The starting design was a 116-residue nanobody (VHH) against the ADP-ribose 1''-phosphate phosphatase of Scheffersomyces stipitis.

Target sequence: MIRYIKGDLLGHLPPSKSSVAVFAHACNCQGVWGGGIAAVLRVKFPSTYPLYSGHCQEKGCDPHRLLGTSVVVPSQASDPGNIAGYPPKYIACLFTSDFAQTQEEIVAYTDSAIEALVDQLKELQKTTAIETGQSGKIVVNMPKINAGIFAVPWEKTEAVLKKYDVEFNVYVI

Starting design: QLQLVESGGGLVQAGGSLRLSCTASGSTFGMGWFRQGPGKEREFVAVIYVLIGRTYYVDSVKGRFTISRDNAKNTLYLQMNSLKSEDTAVYYCAASDTDDSAPRYWGKGTRVTVSS

This is the structural model for those sequences.
Amino acid sequence: MIRYIKGDLLGHLPPSKSSVAVFAHACNCQGVWGGGIAAVLRVKFPSTYPLYSGHCQEKGCDPHRLLGTSVVVPSQASDPGNIAGYPPKYIACLFTSDFAQTQEEIVAYTDSAIEALVDQLKELQKTTAIETGQSGKIVVNMPKINAGIFAVPWEKTEAVLKKYDVEFNVYVI
Amino acid sequence: QLQLVESGGGLVQAGGSLRLSCTASGSTFGMGWFRQGPGKEREFVAVIYVLIGRTYYVDSVKGRFTISRDNAKNTLYLQMNSLKSEDTAVYYCAASDTDDSAPRYWGKGTRVTVSS
């Protein structure tokens, strides 16, 4: 199920103060958050950036190996994007494209990255109170990924998201 | 608006060499080359990530083409060696900003013709 929410992703609060929110976004494989939502996440969750960047820049490894994968990194209570009384958020990095890929490849990598994310969240849920919706399904909070000028038409990404047994909150302006 | 200006295209015999240049008007994250051959869709050729220096190539050009950048001149190069007739195309300089991972800015292109 996909819900479109008008508002700022970073203002999202789970219904329960005991619930851990997951914020997902599409990332380059080179380990640089320099603009847009990624720059905001770097400012709000500075503890997560070295984890993302270190994952991308692992010595001896080709960064493009990450296409079609995801990594879920924890934030720290001291990160300014975390709200007192709520657990620290997790940032999910989706590796869906990195300059060279066609729209068809980006859609395929999005599918694989979301599958990997869902598997990781189901495992994390065994030990962590990940946010769930009214249906009892895991909630993933995200912007419209892969969208923009010369990017993948959103309906193709939406079709991928609909395949998975999780709830997506897609934040739009 | 970032502007990209290519130069260096021309006519060359098979087996020859050519160097393309692209000058950017501002800061970029990824810079690279795409090409469009006659009757074909535009395809990726090579990319360099400016601050990191990492490069990638399409398989058909590996070992023959070298992408590089002169940071002081804000200029991207594509050294093309051992040219083949199938390398005949309009070559486009392209650049991304940091969030999209997609090439957002494009030059007008420079034509490379490889004769047998």

All structures and binding outcomes here were computed predictions, not measurements. Numbering runs sequentially along each chain, without an antibody scheme.

Binder residues F34, F44, V47, S96 and P103 surrounded F99, on a target loop. Binder F29, Y49, I52 and R54 gathered around target Q30, while binder T98 and D99 lay along the target's G34–G36 loop.

## Round 1: Y49->W

Binder Y49 touched target Q30 and hydrogen-bonded to target D98. Our calculations indicated that tryptophan was neutral toward complex formation, so the start remained the current lead. W49 lost the hydrogen bonds but reached target F99, perhaps an even trade.

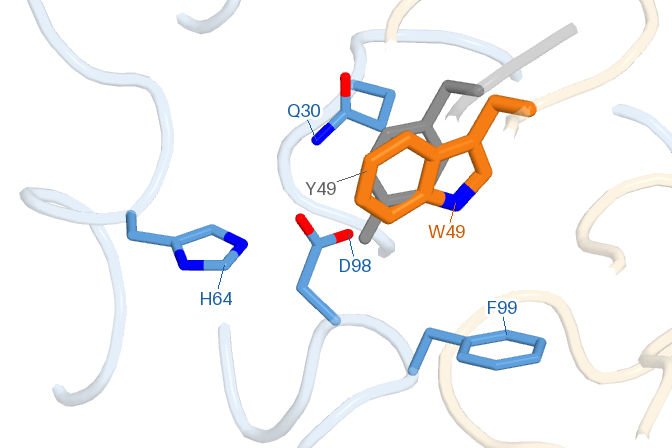
Y49->W beside target Q30, D98 and F99, with the old side chain gray, the new one orange and target residues blue. Here and below, any dashes link polar atoms that lie close in one sampled model; the text follows the consensus of the predictions, so the two can differ.

## Round 2: Y56->R + S101->V

Binder Y56 contacted target D62 and H64, and binder S101 met target N28, S97 and F99. With both mutations applied, predicted binding was enhanced, and this variant became the current lead. R56 formed a salt bridge with target D62, while V101 nestled against target I106 and N146. Charge pairing, nonpolar burial or both may have helped.

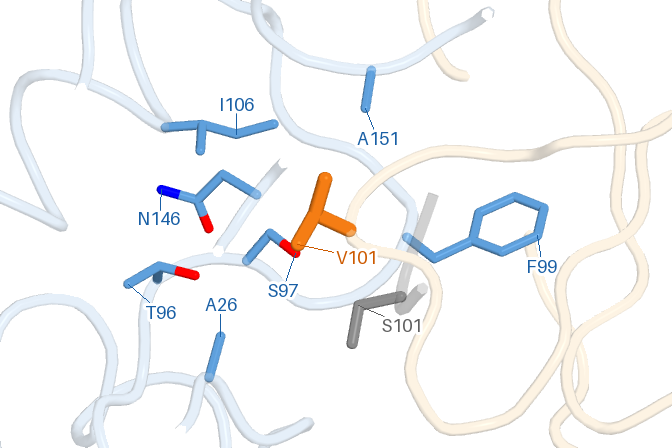
S101->V with target S97, F99, I106 and N146.

## Round 3: Y49->W + R56->Y + V101->G

Binder Y49 bonded to target D98, R56 paired with target D62, and V101 touched target I106 and N146. The variant seemed, in the model, to bind less strongly than the current lead and was dropped. Both aromatics found contacts, but the salt bridge vanished and G101 offered only a backbone hydrogen bond to target F99. Either loss could have mattered.

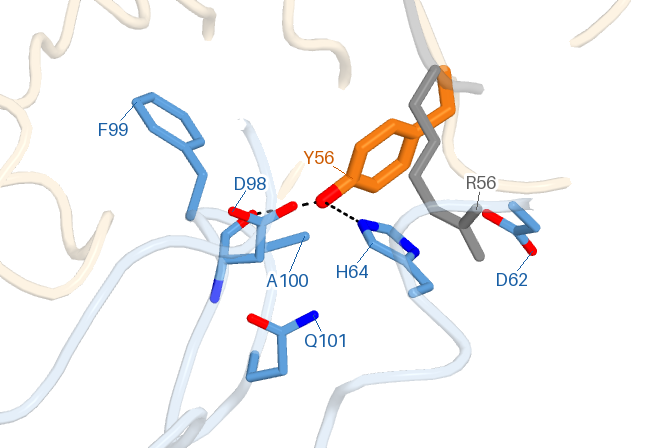
R56->Y with target D62, H64, D98 and A100.

## Round 4: G30->A + R56->Y + V101->L

Binder G30 grazed target F99, while R56 and V101 engaged target D62 and I106, respectively. With these mutations, the binder appeared to match the current lead in predicted affinity and was not adopted. A30 and L101 both rested against target F99, possibly offsetting the lost salt bridge.

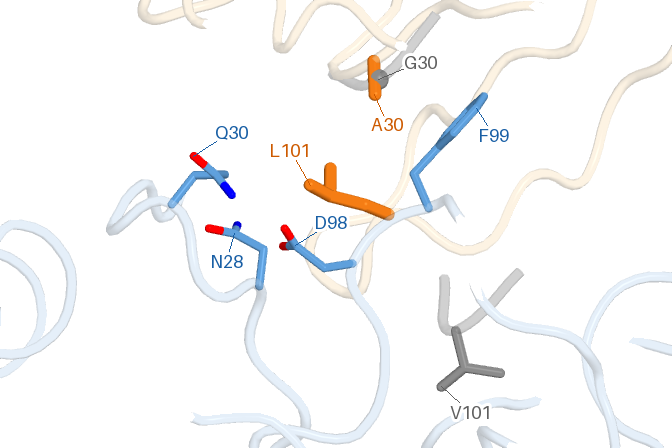
G30->A + V101->L near target N28, D98 and F99, with the old binder laid onto the new pose.

## Round 5: G32->L + V101->L

Binder G32 lay at the fringe of target F99, and V101 met target I106 and N146. The pair was flagged as probably far looser than the current lead in the prediction, and was discarded. No reliable pose emerged. Since L101 had been tolerated in round 4, crowding of target F99 by L32 was plausible, though unproven.

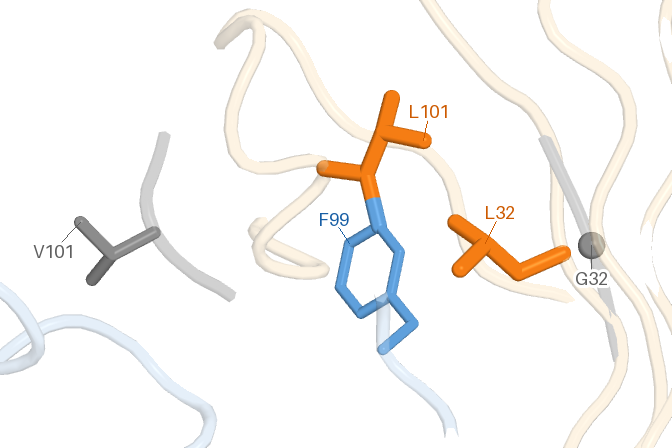
G32->L + V101->L near target F99, with the old binder superposed on the new pose.

## Round 6: F29->V + R56->Y

Binder F29 covered target Q30 and V32, and R56 engaged target D62 and H64. Our calculations indicated that the pair disfavored complex formation, so the current lead stood. The pose shifted, V29 only skimmed target G34 and G35, and Y56 hydrogen-bonded to target Q30. Reduced packing or lost charge pairing may have been responsible.

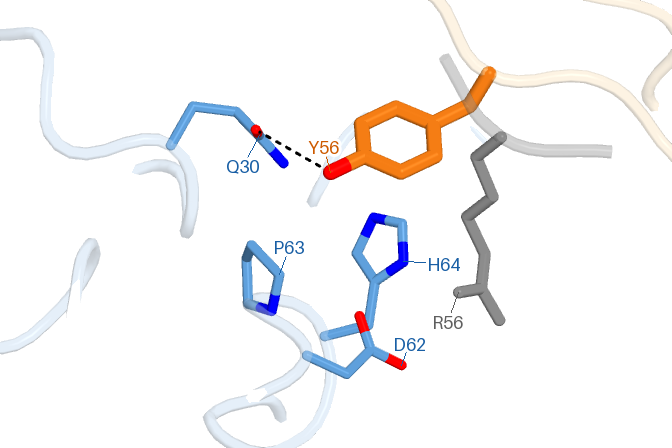
R56->Y with target Q30, D62 and H64.

## Round 7: V101->G

Binder V101 sat against target N146 and the helix residue I106. With glycine substituted, predicted binding was greatly reduced, and valine stayed. G101 made only a backbone hydrogen bond to target F99. New backbone bonds from binder D99 apparently could not compensate for uncovering the target's I106 patch.

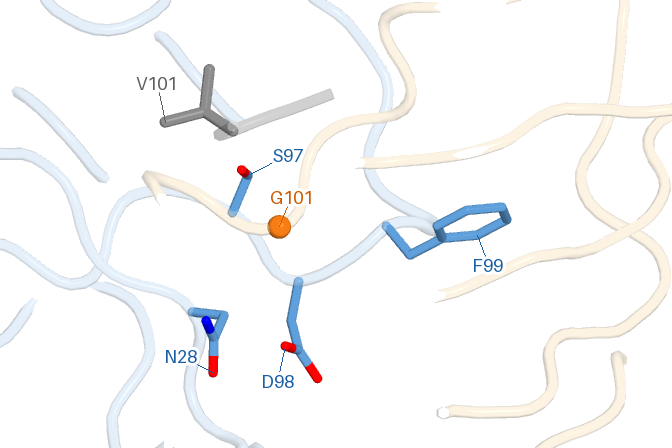
V101->G near target N28, S97 and F99, with the old binder overlaid on the new pose.

## Round 8: Y49->W + R56->Y + A102->I

Binder Y49 bonded to target D98, R56 paired with target D62, and A102 scarcely reached target F150. The variant was predicted to bind slightly more strongly and became the current lead. W49 and Y56 made only packing contacts. In a shifted pose, I102 lay against target S97, I106, N146 and A151, while V101 moved to target N28, D98 and F99. This wider nonpolar coverage may have outweighed the lost polar bonds, although no mutation was isolated.

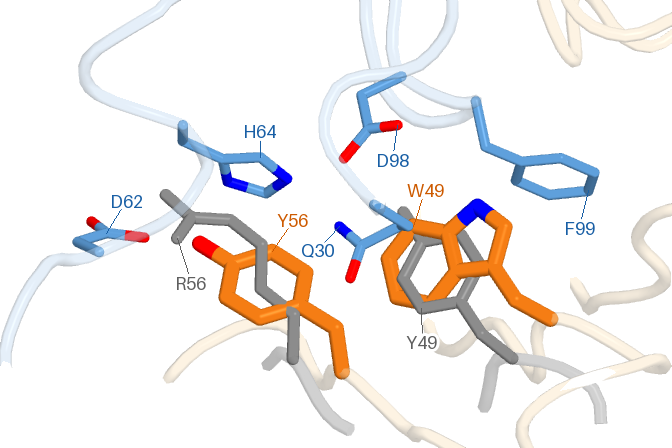
Y49->W + R56->Y with target Q30, D62, H64 and D98.

## Round 9: Y56->T + T98->S + R104->I

Binder Y56 touched target H64, T98 brushed target G35 and G36, and R104 hydrogen-bonded to the target A147 backbone. With these mutations, the modelled binder appeared to underperform the current lead and was set aside. T56 still met target H64 and S98 gained hydrogen bonds to the glycine loop, but I104 made little contact. Losing the arginine's anchor was one possible cause.

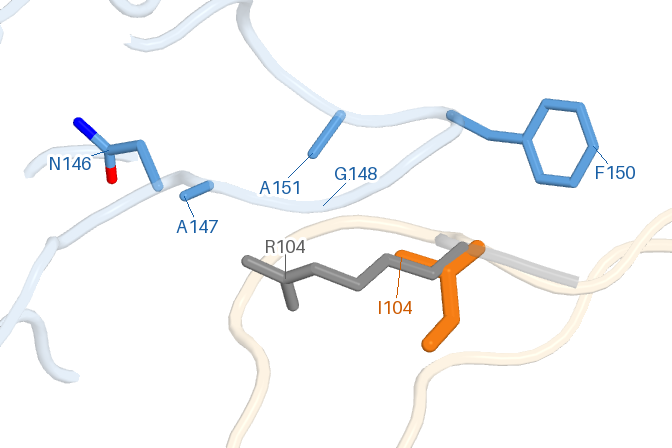
R104->I with target A147, F150 and A151.

## Round 10: V101->L

Binder V101 contacted target N28, D98 and F99. Leucine was flagged as probably indistinguishable from the current lead in predicted binding, so valine remained. L101 kept the same partners and added a backbone hydrogen bond to target F99, suggesting room for extra bulk but little reward.

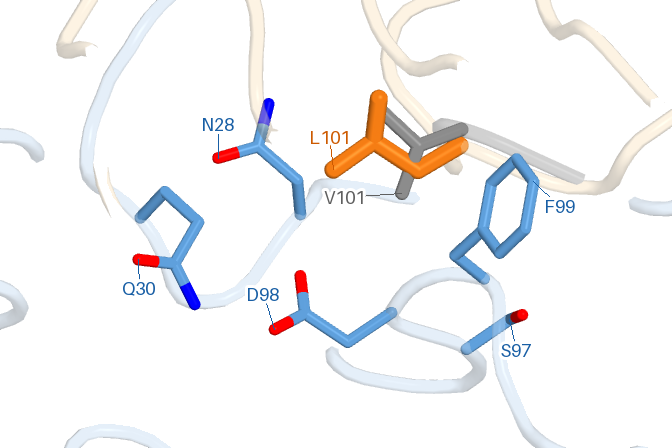
V101->L with target N28, D98 and F99.

## Round 11: Y56->L + D99->Y

Binder Y56 leaned on target H64, and binder D99 hydrogen-bonded to target H25 and N28. Our calculations indicated that the pair slightly disfavored complex formation, and it was not kept. L56 made only marginal contact, while Y99 exchanged the hydrogen bonds for packing against target I37 and A38, which perhaps repaid part of the loss.

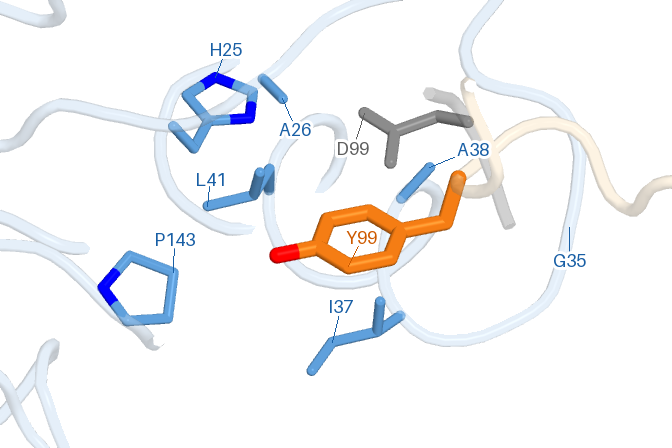
D99->Y with target H25, I37 and A38.

## Round 12: W49->H

Binder W49 lay against target Q30 and D98. With histidine in place, predicted binding was slightly enhanced, making this the current lead. H49 kept both contacts and hydrogen-bonded to target D98. A compact polar ring may have suited this acidic site, since the bond alone had given tyrosine no edge over tryptophan in round 1.

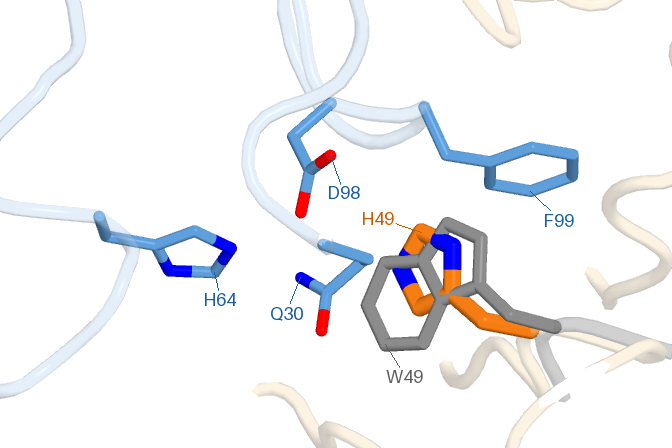
W49->H with target Q30, D98 and F99.

## Round 13: V101->G

Binder V101 still touched target N28, D98 and F99. The glycine variant seemed, by calculation, to bind about as strongly as the current lead, which was retained. G101 made only a backbone hydrogen bond to target F99. Unlike in round 7, binder I102 was available to cover target I106, probably making the valine dispensable.

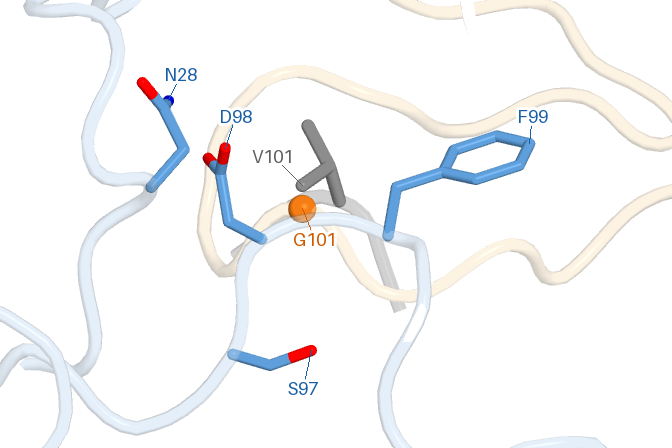
V101->G with target N28, D98 and F99.

## Round 14: H49->Q + R54->N

Binder H49 hydrogen-bonded to target D98, and R54 to target Q30. With both replaced, the binder was predicted to underperform the current lead and was dropped. N54 preserved its bond, whereas Q49 lost target D98 and only grazed its neighbors. This suggested a role for the ring, although a cost from N54 could not be excluded.

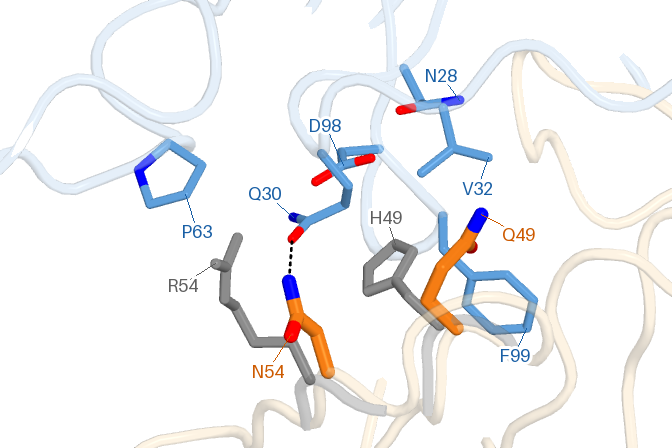
H49->Q + R54->N with target N28, Q30, V32 and D98.

## Round 15: F29->S

Binder F29 rested on target G34 and G35. The prediction flagged serine as probably indistinguishable from the current lead, so phenylalanine stayed. S29 made no stable target contact, implying that the ring had contributed little in this pose.

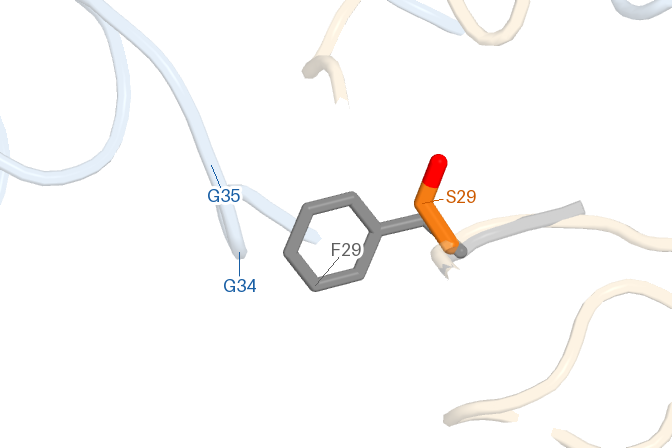
F29->S with target G34 and G35.

## The best design and the target's preferences

The round 12 variant was best overall, with predicted binding far better than the start. Its net mutations were Y49->H + S101->V + A102->I, and its interface was modelled with confidence.

Final design: QLQLVESGGGLVQAGGSLRLSCTASGSTFGMGWFRQGPGKEREFVAVIHVLIGRTYYVDSVKGRFTISRDNAKNTLYLQMNSLKSEDTAVYYCAASDTDDVIPRYWGKGTRVTVSS

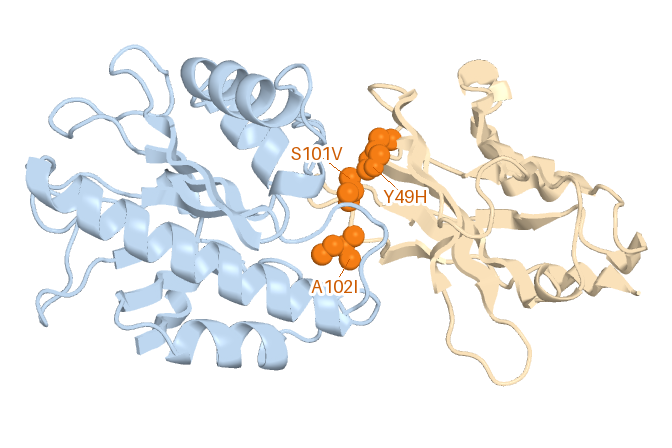
The whole final complex, with the target pale blue, the binder pale orange and side chains differing from the start as orange spheres.

The predictions favored a nonpolar enclosure for target F99, built from binder F34, F44, V47 and P103. They also favored an aliphatic side chain against target I106 and N146, supplied first by binder V101 and later by I102. With I102 present, position 101 accepted glycine or leucine.

Around this core, the predictions favored a ring at binder position 49, with histidine slightly ahead of tryptophan beside target D98. Hydrogen bonds from binder D99 and R104 to target loops appeared worth keeping, although neither was tested alone. Binder position 29 tolerated serine, and leads carried either arginine or tyrosine at 56. The changes most worth avoiding appeared to be leaving target I106 uncovered and adding bulk at binder G32, next to target F99.